# Changing a nanobody against an RND transporter

The surface covered by this nanobody lay across strands and loops of an RND transporter from Pseudomonadaceae. Methionines and prolines made up much of it, alongside a tyrosine, a lysine and a few other residues. The sequence used may be a single domain of the transporter.

Target sequence: MKKPLLIAALAALFSLPLQAADPAPLSQGEVRKVDAAAQKITLRHGPIASIGMPPMTMVFEVEPGSLLEGVEAGDKVRFQARQEGNRYIVTELQVVEQ

Starting nanobody (VHH): EVQLVESGGGVVQPGGSLRLSCAASGFTISRYIMAWYRQAAGIERELIASITPGGDTYYVDSVKGRFTISRDNSENTMYLQMNSLRAEDTGLYYCARFSPGGTAYPYWGQGTLVTVSS

Predicted complex (target, then binder):
Amino acid sequence: MKKPLLIAALAALFSLPLQAADPAPLSQGEVRKVDAAAQKITLRHGPIASIGMPPMTMVFEVEPGSLLEGVEAGDKVRFQARQEGNRYIVTELQVVEQ
Amino acid sequence: EVQLVESGGGVVQPGGSLRLSCAASGFTISRYIMAWYRQAAGIERELIASITPGGDTYYVDSVKGRFTISRDNSENTMYLQMNSLRAEDTGLYYCARFSPGGTAYPYWGQGTLVTVSS
């Protein structure tokens, strides 16, 4: 008795990319002043969505203060900040290389 | 004394327009960063627009092209023109003052209610 040959057609399926939420981008800024002794940095920054801050120039505390090592006025940076009451604290800081 | 008093809120249909005012006293608004925030029920206040002493403006994407922040320095008043209003624009609208280069917490107004409903 006959056996039918089953031809499996392989359809090339384009995988739809999993639409994972992109991580929130780091905030952007330019260093106006570094005060390593006080563990503070002055940034002219774009919006900081995580704390609802508009683009402005502001003084931030820095934790840990070692984030300021090698940082100079005029540097372009990406950063994260948090708010604790009236304190505004930079917790990640990366100088943007050209 | 520093005071910020918002006005101009009300009930409006979708697609409608409102102009909010923030009358400031006790300081000169052109020397500060001024902002509008909104708060929908059950949500924290969100920044929607700001203007710097130099006149540079910023808008969040959800209002860009529909809302316009401005100020009249002779009246010491900031405005928010809101066009093409949508249901999601419903909320309590606050003005806020930020010190340029400062570490101070923003100074808040009392808020004005905007309701967009059909």
């Amino acid at each position: 008795m006959k056996k039918p040959l089953l031809i499996a057609a392989l359809a090339a399926l384009f995988s739809l990319p999993l639409q994972a939420a992109d991580p929130a981008p780091l905030s952007q800024g330019e260093v106006r002043k570094v005060d390593a002794a006080a563990q503070k940095i002055t940034l002219r920054h774009g919006p900081i969505a995580s704390i609802g801050m508009p683009p402005m120039t502001m003084v931030f505390e820095v934790e840990p203060g070692s984030l300021l090592e090698g940082v100079e006025a005029g540097d372009k940076v990406r950063f994260q900040a948090r708010q604790e009451g009236n304190r505004y604290i930079v917790t990640e800081l990366q100088v943007v290389e050209q | 004394e520093v005071q910020l008093v918002e006005s101009g809120g009300g009930v409006v249909q979708p697609g409608g327009s409102l102009r909010l005012s923030c009358a400031a006293s006790g300081f000169t608004i052109s020397r500060y960063i001024m902002a509008w925030y909104r708060q929908a029920a059950g949500i924290e206040r969100e920044l929607i627009a700001s203007i710097t002493p130099g006149g540079d403006t910023y808008y969040v994407d959800s209002v860009k092209g529909r809302f316009t922040i401005s100020r009249d320095n002779s009246e010491n008043t900031m405005y928010l023109q809101m066009n093409s209003l949508r249901a999601e624009d419903t909320g309590l609208y606050y003005c806020a003052r930020f010190s340029p280069g400062g570490t101070a917490y923003p100074y808040w107004g009392q808020g004005t209610l905007v309701t967009v409903s059909s």

All structures and outcomes here were computed, not measured in an experiment. Numbering is sequential along each chain and follows no antibody scheme. Each mutant was made from the best design so far, the baseline, and compared with it.

## I33Y+G101S

The mutant I33Y+G101S was predicted to bind more tightly and became the baseline. In the binder's CDR1, I33 had rested against target M56. Tyrosine kept that contact and added a hydrogen bond to the backbone of target T57. In CDR3, G101 had brushed target T57, M58 and V59, whereas serine brushed only V59. The hydrogen bond was a plausible source of the gain, although neither change was tested alone.

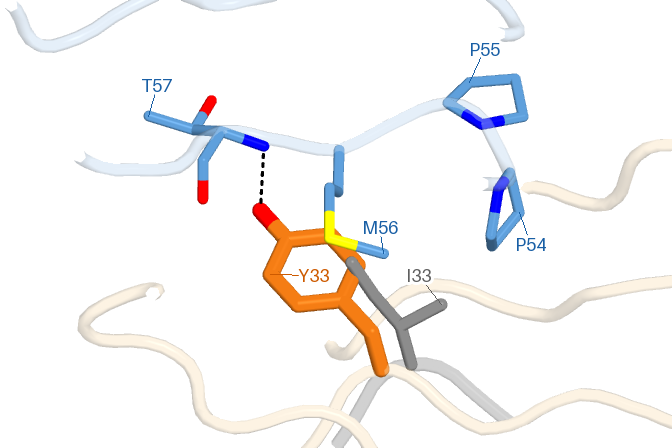
I33Y beside target P54, P55, M56 and T57, with the old side chain gray, the new one orange and target residues blue. In every panel, a dashed line is a polar contact in that particular model; some don't hold up in repeat predictions, and the text doesn't count them.

## Y33I+P106F

With Y33I+P106F, predicted binding was weaker, and the baseline stayed. Restoring isoleucine preserved the packing against target M56 but removed the hydrogen bond to T57, which a hydrocarbon side chain cannot make. In CDR3, P106 had grazed target Y88, and phenylalanine added only a light contact with Q83. The result was consistent with a useful role for the tyrosine hydroxyl.

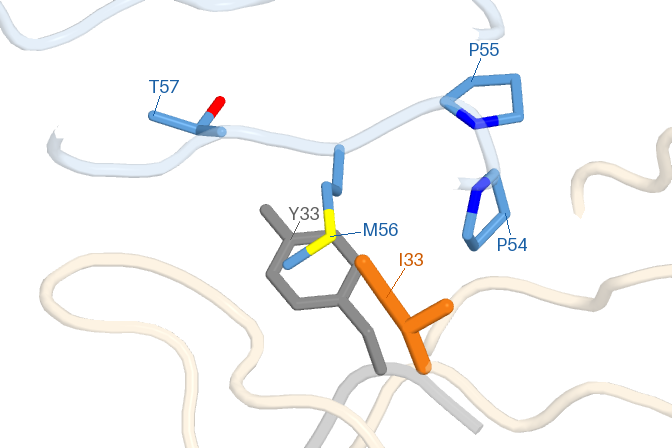
Y33I beside target P54, P55, M56 and T57.

## Y58N+F98L

Y58N+F98L was predicted to bind far more weakly and was dropped. Binder Y58, in CDR2, had lain against target P47 and P55, and F98, in CDR3, against target P54 and M56. The mutant could not be placed reliably on the target. Aromatic rings stack well on prolines, so the smaller replacements probably gave up important packing.

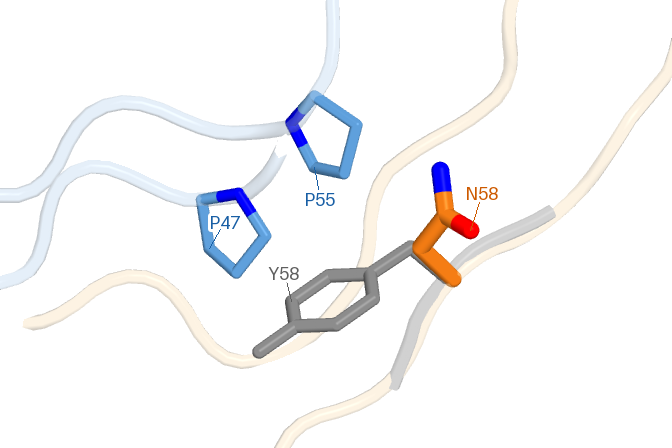
Y58N laid onto the baseline pose, with target P47 and P55.

## S50T+Y105F

Predicted binding was far weaker for S50T+Y105F, and neither change was kept. S50 in CDR2 had sat against target P54, and Y105 in CDR3 against target N86. No dependable pose emerged for the mutant. Threonine's extra methyl group may have crowded the proline, or the tyrosine hydroxyl may have mattered, but the contacts did not explain so large a loss.

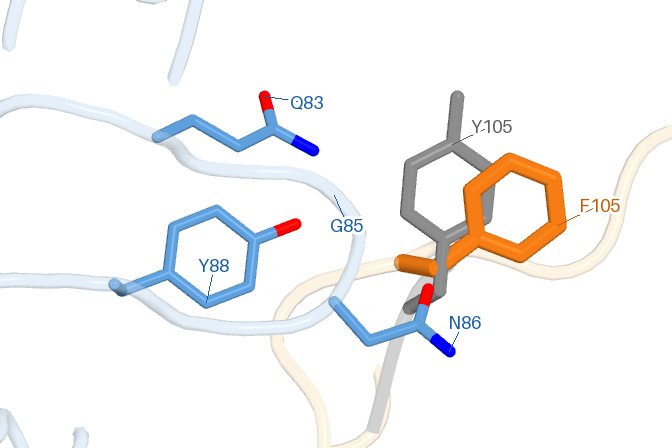
Y105F laid onto the baseline pose, with target Q83, G85, N86 and Y88.

## T52F+Y58M

T52F+Y58M gave much weaker predicted binding and was set aside. Both changes lay in CDR2, where T52 had only skimmed target P55 while Y58 covered P47 and P55. The mutant's placement was uncertain. Flexible methionine may have been a poor substitute for a flat ring, and phenylalanine may have been too bulky at binder position 52.

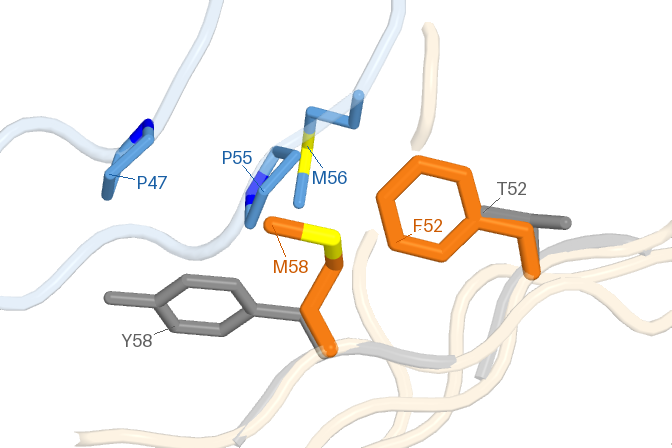
T52F+Y58M laid onto the baseline pose, with target P47, P55 and M56.

## Y33R+G102R

Y33R+G102R was predicted to bind much more weakly, so the baseline held. Binder Y33 had engaged target M56 and T57, while G102 in CDR3 had lightly met target M58, V59 and Y88. With no trustworthy pose, the new contacts were unknown. Long, charged arginines may have been hard to accommodate against this largely nonpolar surface.

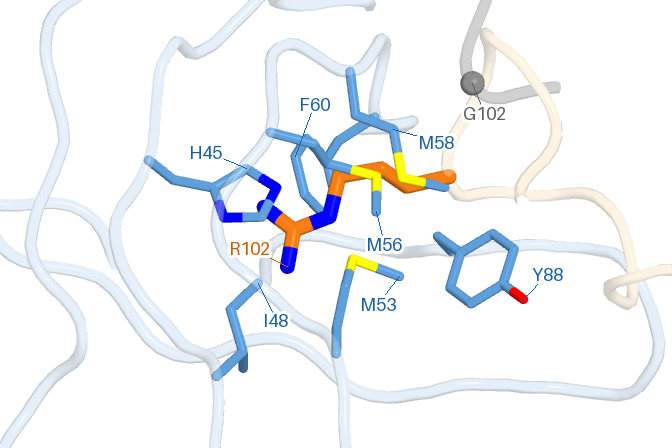
G102R laid onto the baseline pose, with target residues including M53, M56, M58 and Y88.

## Y33S+F98L

For Y33S+F98L, predicted binding was far weaker, and the mutant was discarded. Both of these binder rings had pressed on target M56, with Y33 also bonding to T57 and F98 also meeting P54. The mutant found no convincing position on the target. Shrinking both side chains probably left M56 poorly covered.

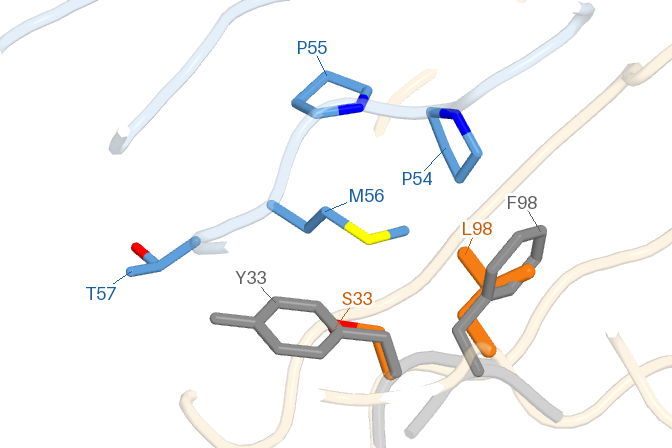
Y33S+F98L laid onto the baseline pose, with target P54, P55, M56 and T57.

## A35F+S101N

A35F+S101N was predicted to bind far more weakly and was not retained. A35 in CDR1 had made slight contact with target P54, as had S101 in CDR3 with target V59. The mutant's pose was unresolved. A light contact need not mean spare room, and phenylalanine may have overfilled the space beside P54, though the asparagine could also have contributed.

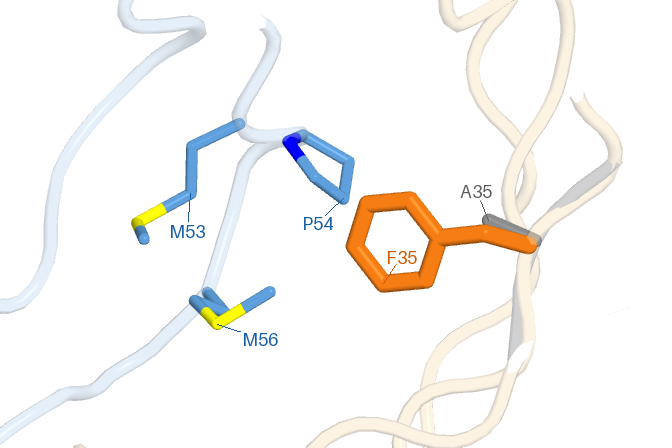
A35F laid onto the baseline pose, with target M53, P54 and M56.

## A104M+P106I

Predicted binding was stronger with A104M+P106I, and both changes joined the baseline. In CDR3, A104 had only grazed target Y88, whereas methionine settled against both M58 and Y88. Its long, flexible, nonpolar side chain suited these neighbors. Binder I106 brushed Y88 much as proline had, so the contacts pointed toward position 104 without isolating it.

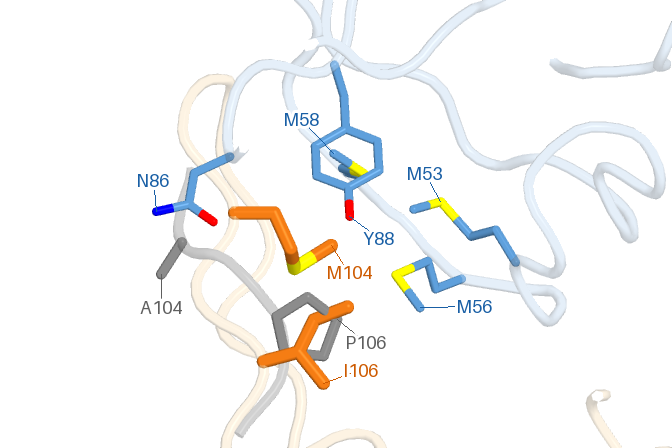
A104M+P106I beside target M53, M56, M58, N86 and Y88.

## Y58G+T103K

Y58G+T103K was predicted to bind far more weakly than the new baseline and was dropped. Glycine removed the binder's ring from target P47 and P55. In CDR3, a long, charged lysine replaced the compact T103 that had rested on target N86. No reliable complex was obtained, as with the earlier mutants lacking Y58.

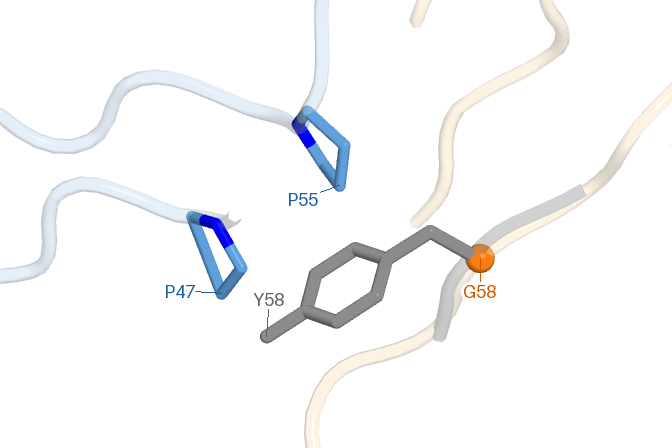
Y58G laid onto the baseline pose, with target P47 and P55.

## G102E+M104A

With G102E+M104A, predicted binding was weaker, and the baseline was unchanged. Binder G102 had skimmed target V59. Glutamate did so too and approached target K40, but formed no salt bridge. Alanine at binder position 104 still lay against target M58 and Y88, so the contacts gave no clear explanation, although a smaller side chain may have buried less surface.

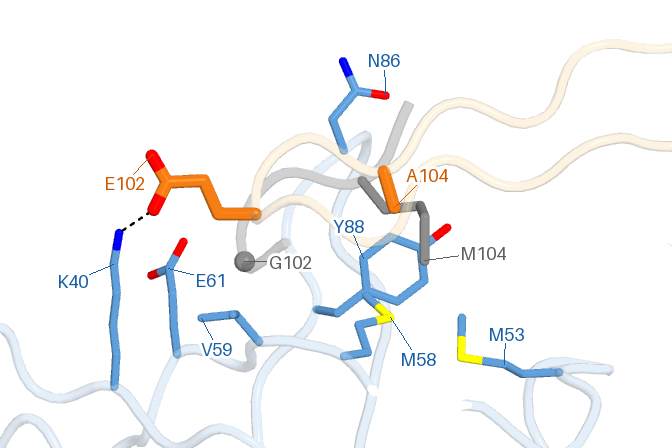
G102E+M104A beside target residues including K40, M58, V59 and Y88.

## G102L+M104A

G102L+M104A was predicted to bind much more weakly and was set aside. Leucine made fuller contact with target V59 than glycine had, while alanine kept target Y88 but lost M58. This mutant differed from the previous one only at binder position 102, so alongside A104, leucine was less favorable than glutamate. It may have shifted CDR3 away from M58.

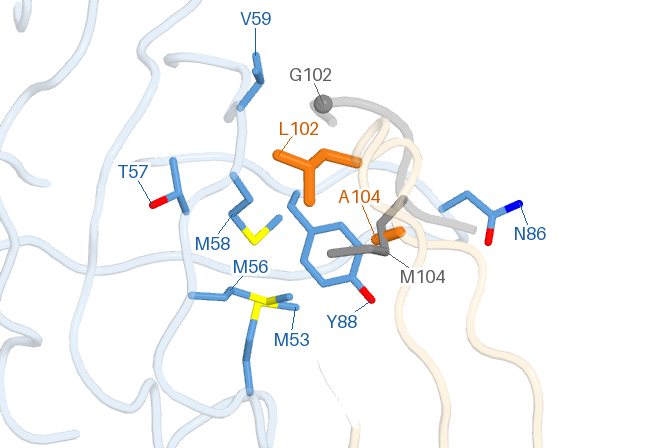
G102L+M104A beside target residues including M58, V59 and Y88.

## Y58P+Y105G

Predicted binding was far weaker for Y58P+Y105G, which was not kept. Proline at binder position 58 still met target P55 but no longer reached P47. In CDR3, Y105 had lightly touched target N86, and glycine made no consistent contact. Beyond the lost packing, rigid proline and flexible glycine may each have disturbed the binder's backbone.

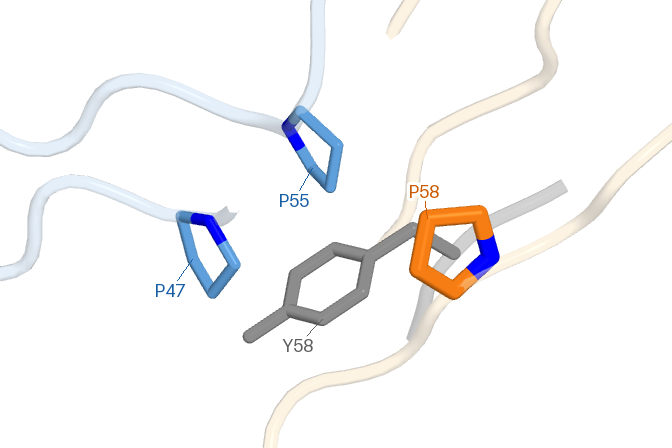
Y58P beside target P47 and P55.

## S50R+G102N

S50R+G102N was predicted to bind far more weakly, leaving the baseline in place. The binder adopted a different pose. Where S50 had sat against target P54, arginine hydrogen-bonded to the backbone of target I51 and G52. Binder position 102 left target V59 and rested on P25. Arginine may not have fitted the original arrangement, and the new bonds evidently did not make up for the move.

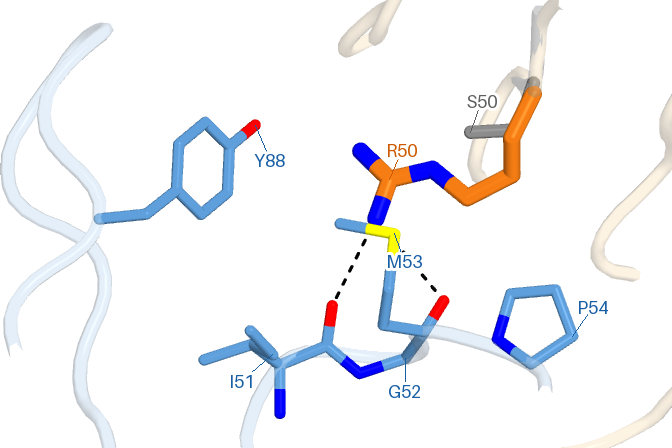
S50R with the baseline binder laid onto the new pose, beside target I51, G52, M53, P54 and Y88.

## G102E+M104P

For G102E+M104P, predicted binding was weaker, and the mutant was dropped. Neither new residue held a consistent contact, so binder position 102 lost target V59 and position 104 lost target M58 and Y88. Binder Y105 took over the packing against M58 and Y88. This suggested that proline had reshaped CDR3, with tyrosine compensating only in part.

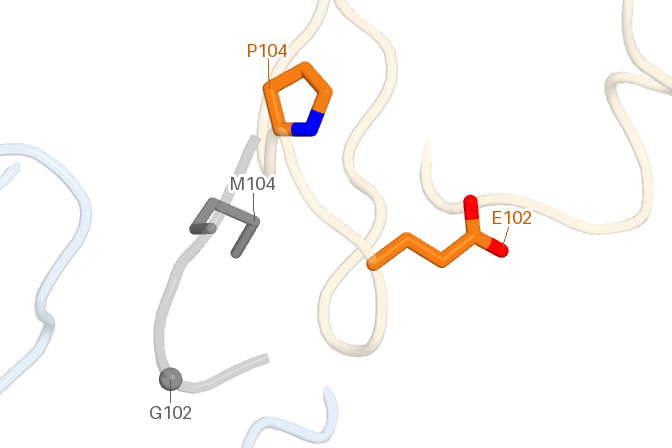
G102E+M104P with the baseline binder laid onto the new pose and no target residue near enough to draw.

## S101G+G102E

S101G+G102E was predicted to bind more tightly and became the baseline. Binder S101 had by then held no consistent contact, and the restored glycine brushed target V59. At binder position 102, glutamate exchanged a light contact with V59 for a salt bridge with target K40. The earlier G102E mutants, which kept S101 and lacked M104, had not formed this bridge. Glycine's flexibility, methionine's packing or both may have positioned the charge.

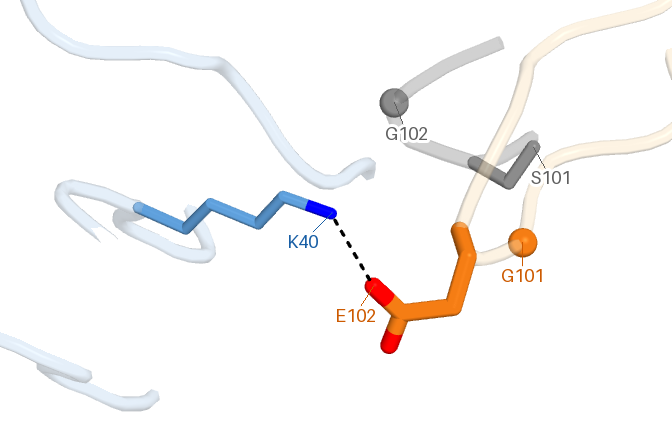
S101G+G102E with the preceding baseline laid onto the new pose, beside target K40.

## S50R+T103I

S50R+T103I gave far weaker predicted binding and was discarded. Binder S50 had rested against target P54 and T103 against target N86, and the mutant could not be placed with confidence. Arginine again may have been too large beside the proline, while isoleucine removed a hydroxyl next to a polar asparagine.

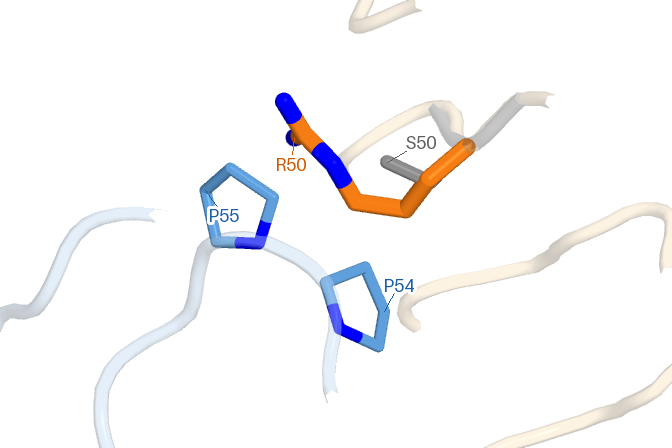
S50R laid onto the baseline pose, with target P54 and P55.

## E102L+I106K

E102L+I106K was predicted to bind more weakly, so the baseline stood. Leucine stayed near target K40 but could not form the salt bridge. Binder I106 had grazed target Y88, and lysine added only glancing contacts with target I51, M53 and Q83. Losing the charge pair was a likely cause, although placing lysine near nonpolar residues may also have carried a cost.

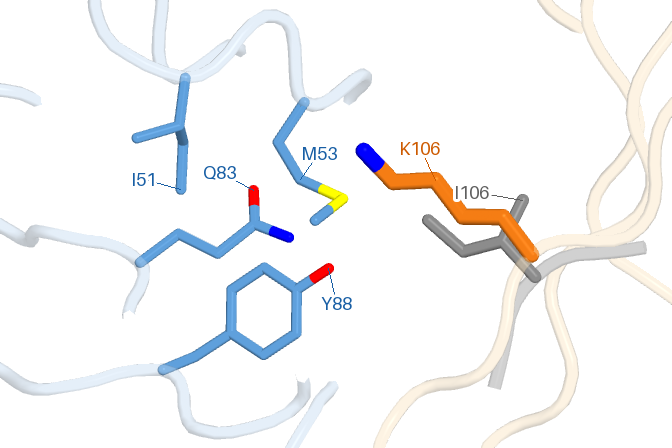
I106K beside target I51, M53, Q83 and Y88.

## I33Y+G102E+A104M+P106I

The best design overall carried I33Y+G102E+A104M+P106I, with position 101 back at its original glycine. It was predicted to bind far more tightly than the starting nanobody, and its interface was modelled with confidence.

Final sequence: EVQLVESGGGVVQPGGSLRLSCAASGFTISRYYMAWYRQAAGIERELIASITPGGDTYYVDSVKGRFTISRDNSENTMYLQMNSLRAEDTGLYYCARFSPGETMYIYWGQGTLVTVSS

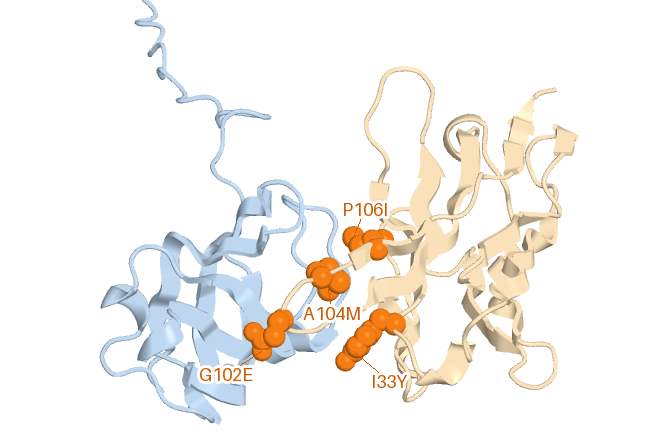
The whole final complex, with the target pale blue, the binder pale orange and side chains that differ from the start as orange spheres.

## What the predictions favored

The predictions favored aromatic binder residues over the target's prolines and methionines. Y58 covered target P47 and P55, F98 covered target M53, P54 and M56, and Y33 combined packing on target M56 with a hydrogen bond to the T57 backbone. In the binder's framework, Y37 bonded to the backbone of target G52 and L47 rested on target P54, though neither was varied.

In CDR3, the favored arrangement placed a long nonpolar side chain at position 104 against target M58 and Y88, with P100 also on M58 and a compact, polar T103 on target N86. An acidic residue at position 102 paired with target K40, but only in the company of binder G101 and M104.

The predictions disfavored mutants that removed the binder's interface aromatics, enlarged S50 or A35 beside target P54, or replaced T103, M104 or Y105. Because the changes came in pairs, these preferences were inferences about single positions. Together they pointed to a binder that keeps its rings on the nonpolar patch, stays small at positions 35 and 50, and holds a negative charge within reach of target K40.